The target is a protein from an unclassified Candidatus Saccharibacteria bacterium, annotated as containing an ATP phosphoribosyltransferase catalytic domain. Its binding site combines short helices with loops and is rich in lysine and arginine.

The target sequence, which may be one domain of the protein: MLPFLIDENADIGFMGSDAYTEIEYTAEGLQTRFEPLGIKIGEMILAAKSGRVARYRRLLDDKQSLVSPMVATKYPVGSARFARERRYDISIKEMISVEAAVIGGECELMFDIRESGQTLKDNKLVIVARAGRVELGGICKDMNAWRMPFDEFKDCFGYNGGET

The starting binder, an antibody Fv: VH: QVQLQQSAAELARPGASVKMSCKASGYTSTRYEMHWIKQRPGQGLEWIGYILPGNGDTEYNQKFRDKTTLTADKSSSTAYMQLSSLTSEDSAVYYCARQNLAASYKIYWGQGTLVTVSA VL: QAVVTQESALTTSPGETVTLTCRSSTGAVTDKYYVNWVQEKPDHLFTGLIGGTSIRAPGVPARFSGSLIGDKAALTITGAQTEDEAIYFCALEKDDVTVFGGGTKLTVL

Residues are numbered sequentially along each chain, not by an antibody scheme. Binder residues carry VH or VL, and the rest belong to the target. Every structure and verdict on binding here was computed, not measured. Each mutant was built on the incumbent, the best design so far, and judged against it.

Under VH Thr30→Pro and VH Tyr32→Asp, predicted affinity went down. The threonine, in CDR-H1, had packed against Leu66 and hydrogen-bonded to its backbone. Proline, which has no hydrogen-bond donor, only grazed Val67, and VH Lys74 also lost Leu66. VH position 32 made no steady contact either way, so a loosened hold on this loop seems the likelier cause.

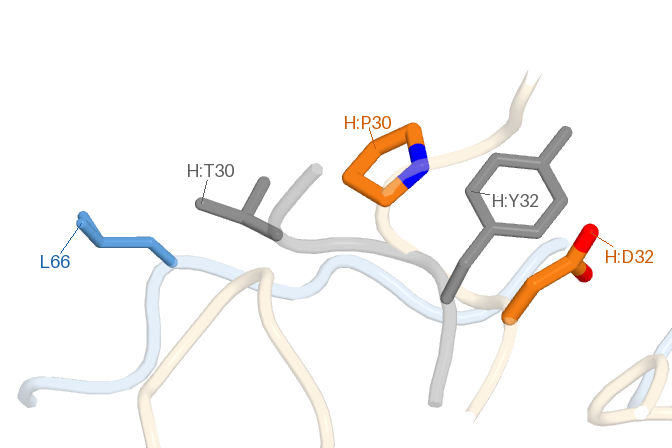
VH Thr30→Pro and VH Tyr32→Asp near Leu66, with old side chains in gray, new ones in orange and target residues in blue. These views use one predicted model apiece and draw its polar contacts as dashes; only those that persist from model to model count as bonds in the text.

VH Arg31→Lys with VH Asn55→Ser was expected to lower affinity sharply, and gave no reliable model of the complex. The arginine had formed a salt bridge with Glu108 and hydrogen bonds to the Val67 and Ser68 backbone, while the asparagine lay against Ser65 and Val67. Lysine keeps the charge, but may not bridge so many partners.

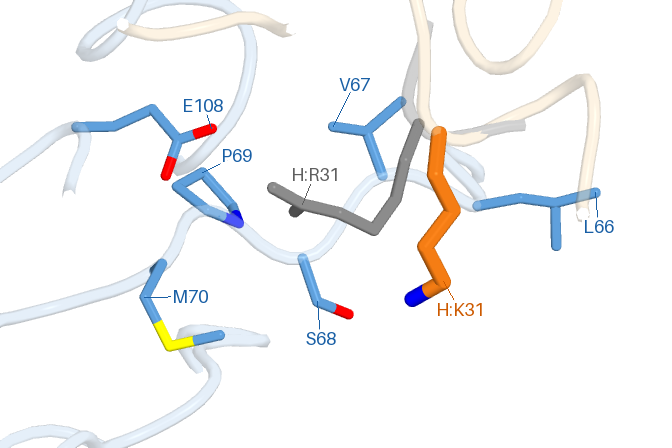
VH Arg31→Lys beside Val67, Ser68 and Glu108.

The binder with VH Gly54→Gln and VH Ala103→Pro was predicted to underperform the incumbent badly. The glycine, in CDR-H2, had made a backbone-to-backbone hydrogen bond with Leu66, and the alanine, in CDR-H3, had rested on Gly105. A side chain in glycine's place could disturb that close approach, though no trustworthy pose emerged to confirm it.

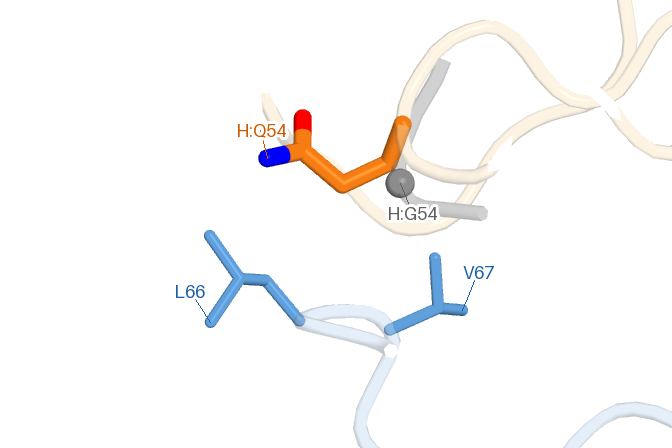
VH Gly54→Gln next to Leu66 and Val67.

VH Ala102→Pro plus VH Ala103→Tyr was a large predicted setback, with no dependable pose. Both alanines had sat against Gly105, and VH Ala102 also packed on Glu108 and hydrogen-bonded to it through its backbone. Proline lacks the amide hydrogen such a bond may need, and tyrosine may have been too bulky.

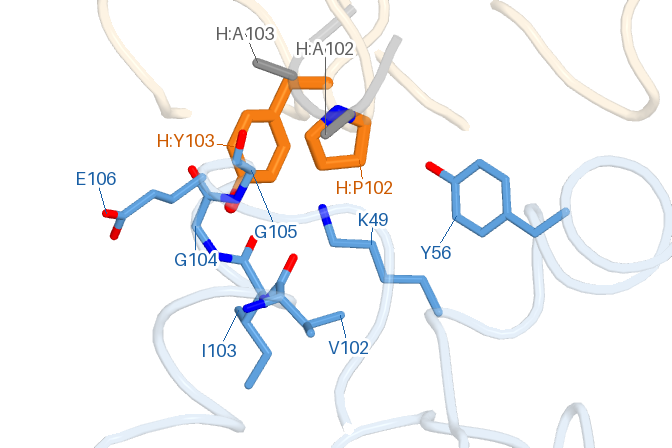
VH Ala102→Pro and VH Ala103→Tyr, laid onto the incumbent's pose near Gly104, Gly105 and Glu106.

With VH Asp57→Leu and VL Tyr34→Arg, affinity was estimated to be far below the incumbent's. The aspartate had just brushed Arg58, and the tyrosine, in CDR-L1, had packed against Lys49 and Arg52. The complex could not be modelled with confidence, but removing an acid and adding a base plausibly suited this positive surface poorly.

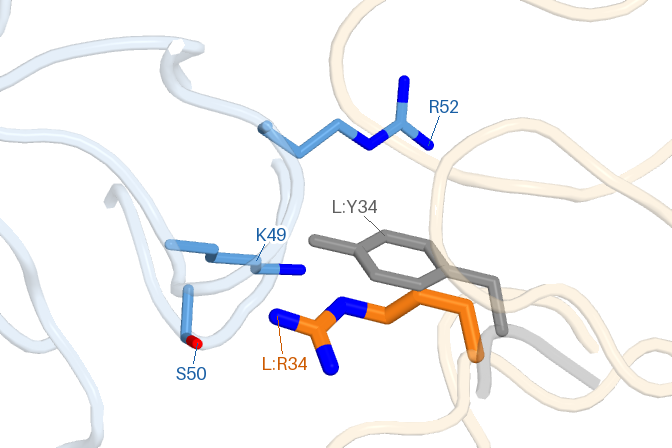
VL Tyr34→Arg facing Lys49, Ser50 and Arg52.

When VH Tyr50→Asn and VL Tyr34→Met were applied, predicted binding strengthened, and this mutant became the incumbent. Asparagine kept the tyrosine's hydrogen bond to Arg55 without its packing, and methionine kept Arg52 but gave up Lys49. VH Glu33 gained a salt bridge to Arg52, and VH Leu52 reached Arg55 and Leu59. Some contacts went, including the VH Ser104 hydrogen bond to Arg52 and the VL Asp96 salt bridge to Arg55. Removing two rings may have let the arginines settle differently, though neither edit can be credited alone.

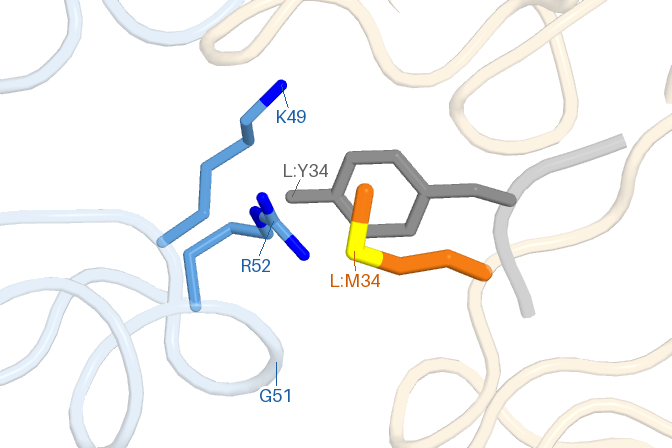
VL Tyr34→Met alongside Lys49, Gly51 and Arg52.

Under VH Gly54→Leu and VH Leu101→Phe, computed affinity fell steeply, leaving no credible pose. VH Leu101 had packed against Tyr56 and Glu108, with backbone hydrogen bonds to Arg52 and Tyr56. A rigid ring might not fit there, and the glycine bonded to Leu66 had again been replaced, so either edit could be responsible.

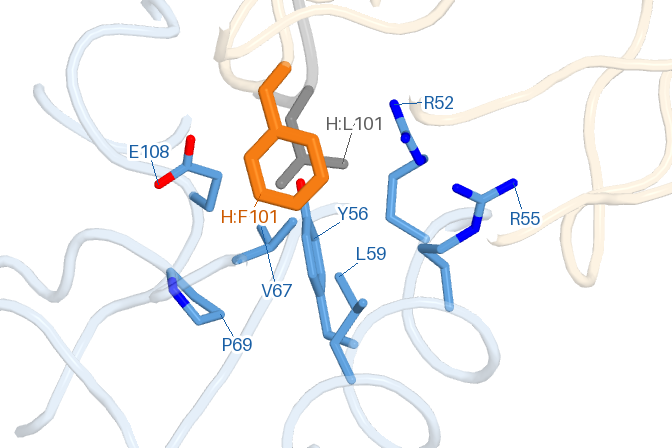
VH Leu101→Phe among Arg52, Tyr56 and Glu108.

VH Ala102→Pro with VH Ala103→Val was expected to cut affinity heavily. In this incumbent, VH Ala102 nestled against Gly105, Cys107 and Glu108, and its backbone bonded to Lys49 and Glu108. Valine at the neighboring Gly105 contact gave no more reliable a pose than tyrosine had, which casts suspicion on the shared proline without isolating it.

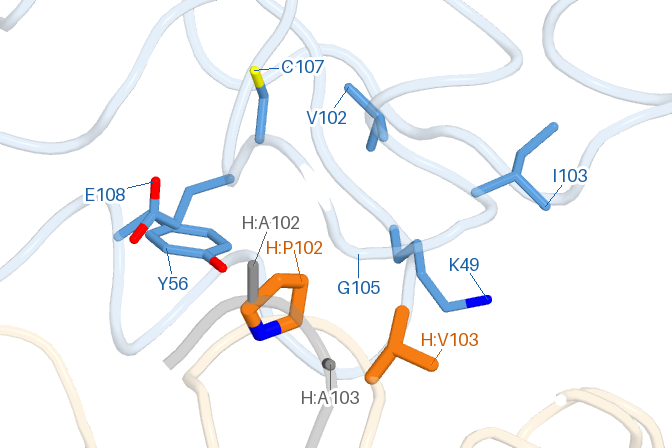
VH Ala102→Pro and VH Ala103→Val near Lys49, Gly105, Cys107 and Glu108.

The binder with VH Gly54→Glu and VH Asp57→Tyr fell far short of the incumbent in the predictions, and could not be placed confidently. VH Asp57 had by now formed salt bridges with Arg55 and Arg58, which tyrosine cannot replace. The new glutamate may also have hindered the backbone's approach to Leu66.

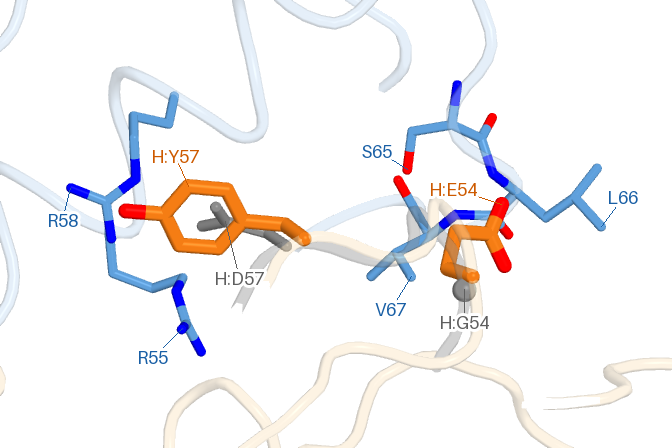
VH Asp57→Tyr and VH Gly54→Glu, laid onto the incumbent's pose by Arg55, Arg58 and Leu66.

VH Ala103→Pro plus VL Met34→Tyr was predicted to be a roughly neutral change, and was not kept. Proline left Gly105 and only skimmed Lys49. The restored tyrosine packed on both Lys49 and Arg52 and hydrogen-bonded to the Ser50 backbone, perhaps offsetting that loss. Proline was thus tolerable here, which points toward VH Gly54→Gln as the trouble in their earlier pairing.

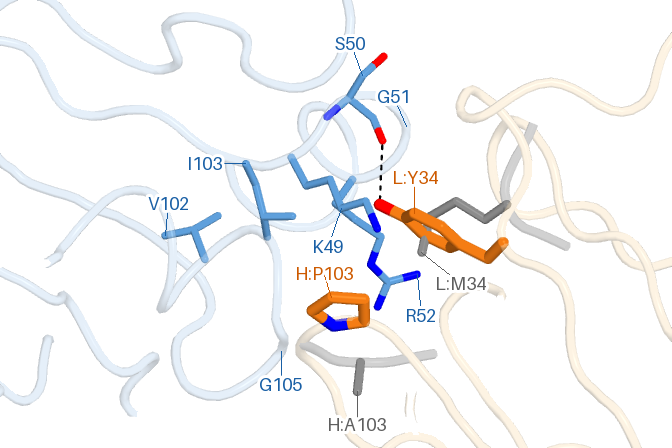
VL Met34→Tyr and VH Ala103→Pro around Lys49, Ser50, Arg52 and Gly105.

With VH Asn55→His and VL Asp96→Ile, estimated affinity stayed close to that of the incumbent, which remained in place. Histidine traded the asparagine's Ser65 contact for packing on Leu59 and Asp62 and a hydrogen bond to Asp62. The aspartate, in CDR-L3, had been only marginally in touch with Ala54, Arg55 and Arg58, so isoleucine's lack of steady contact probably cost little.

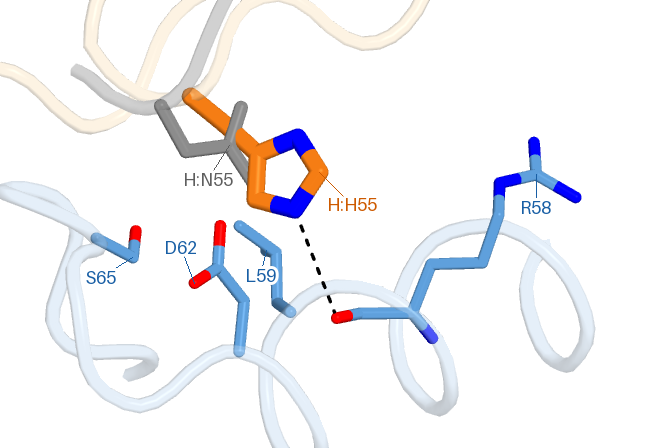
VH Asn55→His near Leu59, Asp62 and Ser65.

When VH Leu101→Lys and VH Ala102→Leu were applied, modelled binding weakened drastically and no convincing pose remained. The original pair had packed around Tyr56, Gly105 and Glu108 while their backbone bonded to the target. Lysine would bring positive charge near Arg52, and leucine would probably crowd the alanine's niche.

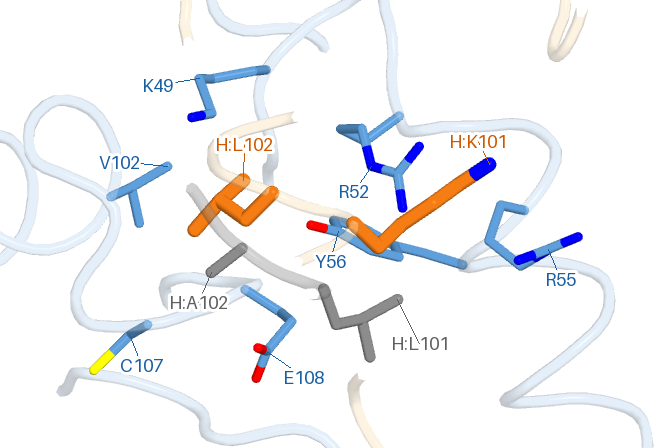
VH Ala102→Leu and VH Leu101→Lys, laid onto the incumbent's pose among Arg52, Tyr56 and Glu108.

Under VH Ala102→Met and VL Ile55→Tyr, predicted affinity dropped a long way, again without a reliable pose. The isoleucine, in CDR-L2, had rested on Gly104, next to the alanine's contact with Gly105. Both edits added bulk against a glycine stretch, where the binder meets bare backbone and may have little room.

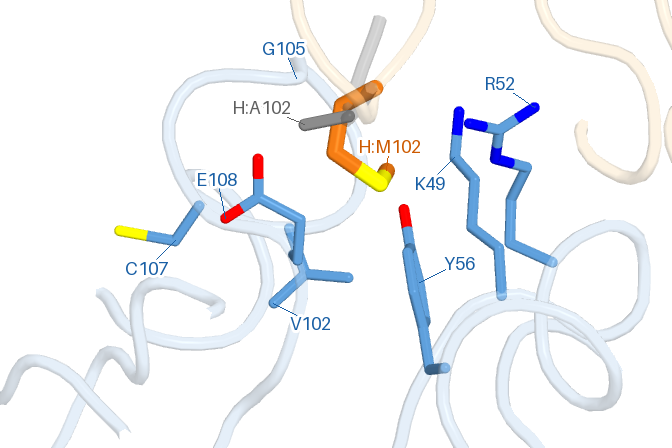
VH Ala102→Met beside Gly105, Cys107 and Glu108.

VH Leu52→Phe with VH Leu101→Asp was expected to reduce affinity greatly, and its pose was uncertain. VH Leu52 had fitted among Arg55, Leu59 and Val67, where a ring may be too large. Aspartate would replace the other leucine's nonpolar packing on Tyr56 and Glu108 with a charge liable to repel that glutamate.

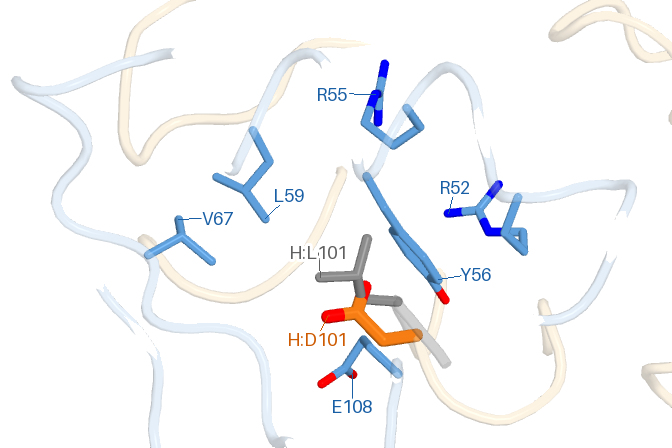
VH Leu101→Asp, laid onto the incumbent's pose near Arg52, Tyr56 and Glu108.

The binder with VH Thr30→Arg and VH Asn55→Asp was predicted to outbind the incumbent, and replaced it. The threonine had been touching Val67, whereas arginine packed on Leu66. Aspartate added a hydrogen bond to the existing Ser65 contact and packed on Leu59 and Asp62, while framework VH Lys74 gained a bond to the Gln64 backbone. The broader hold on this loop apparently outweighed placing an acid close to Asp62.

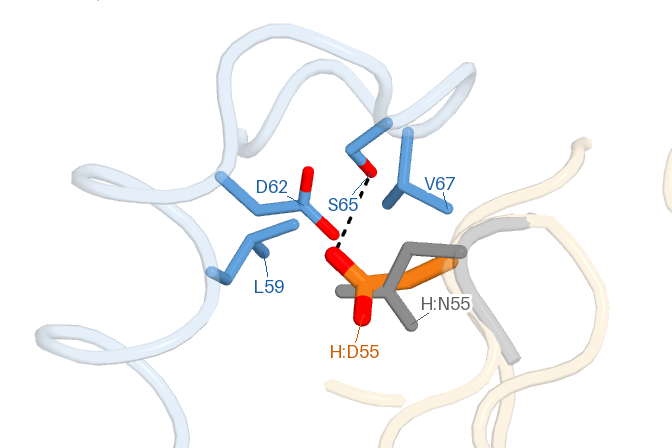
VH Asn55→Asp among Leu59, Asp62 and Ser65.

Reverting with VH Arg30→Thr and VL Met34→Tyr was a major predicted setback. Threonine scarcely reached Leu66 or Val67, VH Gly54 lost its backbone bond to Leu66, and VH Arg31 lost Met70 and the Glu106 backbone. Tyrosine packed on Lys49, which methionine had only grazed, and bonded to the Lys124 backbone. Since that tyrosine had been tolerated earlier, losing the arginine seems the likelier cause, although the background differed.

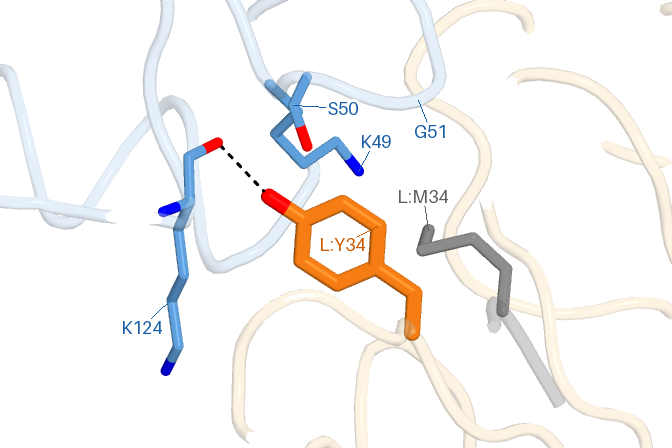
VL Met34→Tyr near Lys49, Ser50 and Lys124.

With VH Asp55→Asn and VL Glu93→Arg, affinity was estimated to be higher than the incumbent's, and both edits were kept. Asparagine stayed on Ser65 and turned the like-charge encounter with Asp62 into a hydrogen bond. In CDR-L3, arginine gave up the glutamate's salt bridge to Arg52, instead packing on that residue and bonding to the Gly51 backbone. VH Glu33 and VH Gln99 gained contacts with Arg52, while backbone bonds to Gln64, Glu106 and Tyr56 were lost. The contacts do not fully explain the gain, since the new arginine sat close to the positive Arg52 and Arg55.

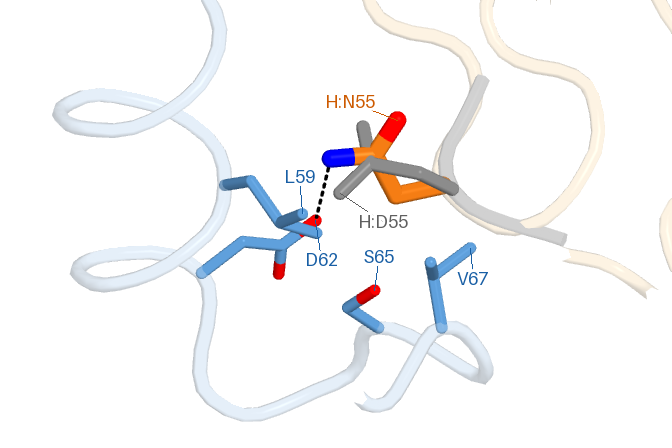
VH Asp55→Asn beside Leu59, Asp62 and Ser65.

That mutant was the best overall, with a confidently modelled interface and predicted binding far stronger than at the start. It carried VH Thr30→Arg, VH Tyr50→Asn, VL Tyr34→Met and VL Glu93→Arg.

Its sequence: VH: QVQLQQSAAELARPGASVKMSCKASGYTSRRYEMHWIKQRPGQGLEWIGNILPGNGDTEYNQKFRDKTTLTADKSSSTAYMQLSSLTSEDSAVYYCARQNLAASYKIYWGQGTLVTVSA VL: QAVVTQESALTTSPGETVTLTCRSSTGAVTDKYMVNWVQEKPDHLFTGLIGGTSIRAPGVPARFSGSLIGDKAALTITGAQTEDEAIYFCALRKDDVTVFGGGTKLTVL

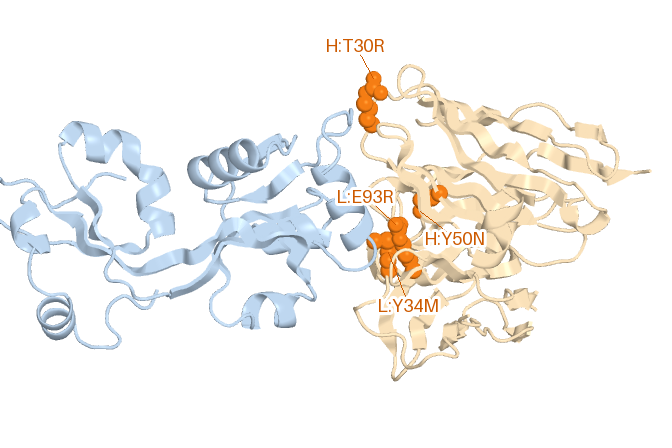
The final complex, with the target in pale blue, the binder in pale orange and side chains that differ from the start as orange spheres.

For this target, the predictions favor acids at VH 33, 57 and 59 to meet Arg52, Arg55 and Arg58, with asparagine at VH 50 bonding to Arg55. VL Asp31 pairs with Lys124, and VH Arg31 with Glu108. Charge matching is not the whole story, as the best design packs both VL Met34 and VL Arg93 against Arg52.

Along the loop around Leu66, they favor arginine's long side chain at VH 30, glycine at VH 54 and a polar residue such as asparagine at VH 55. Leucines at VH 52 and 101 supply nonpolar packing, and small alanines at VH 102 and 103 lie against Gly105.

The changes to avoid are any side chain at VH 54, proline or added bulk at VH 102, rings or charges in place of those leucines, and loss of VH Arg31 or VH Asp57. Because edits always came in pairs, these are patterns across predictions rather than proven effects of single residues.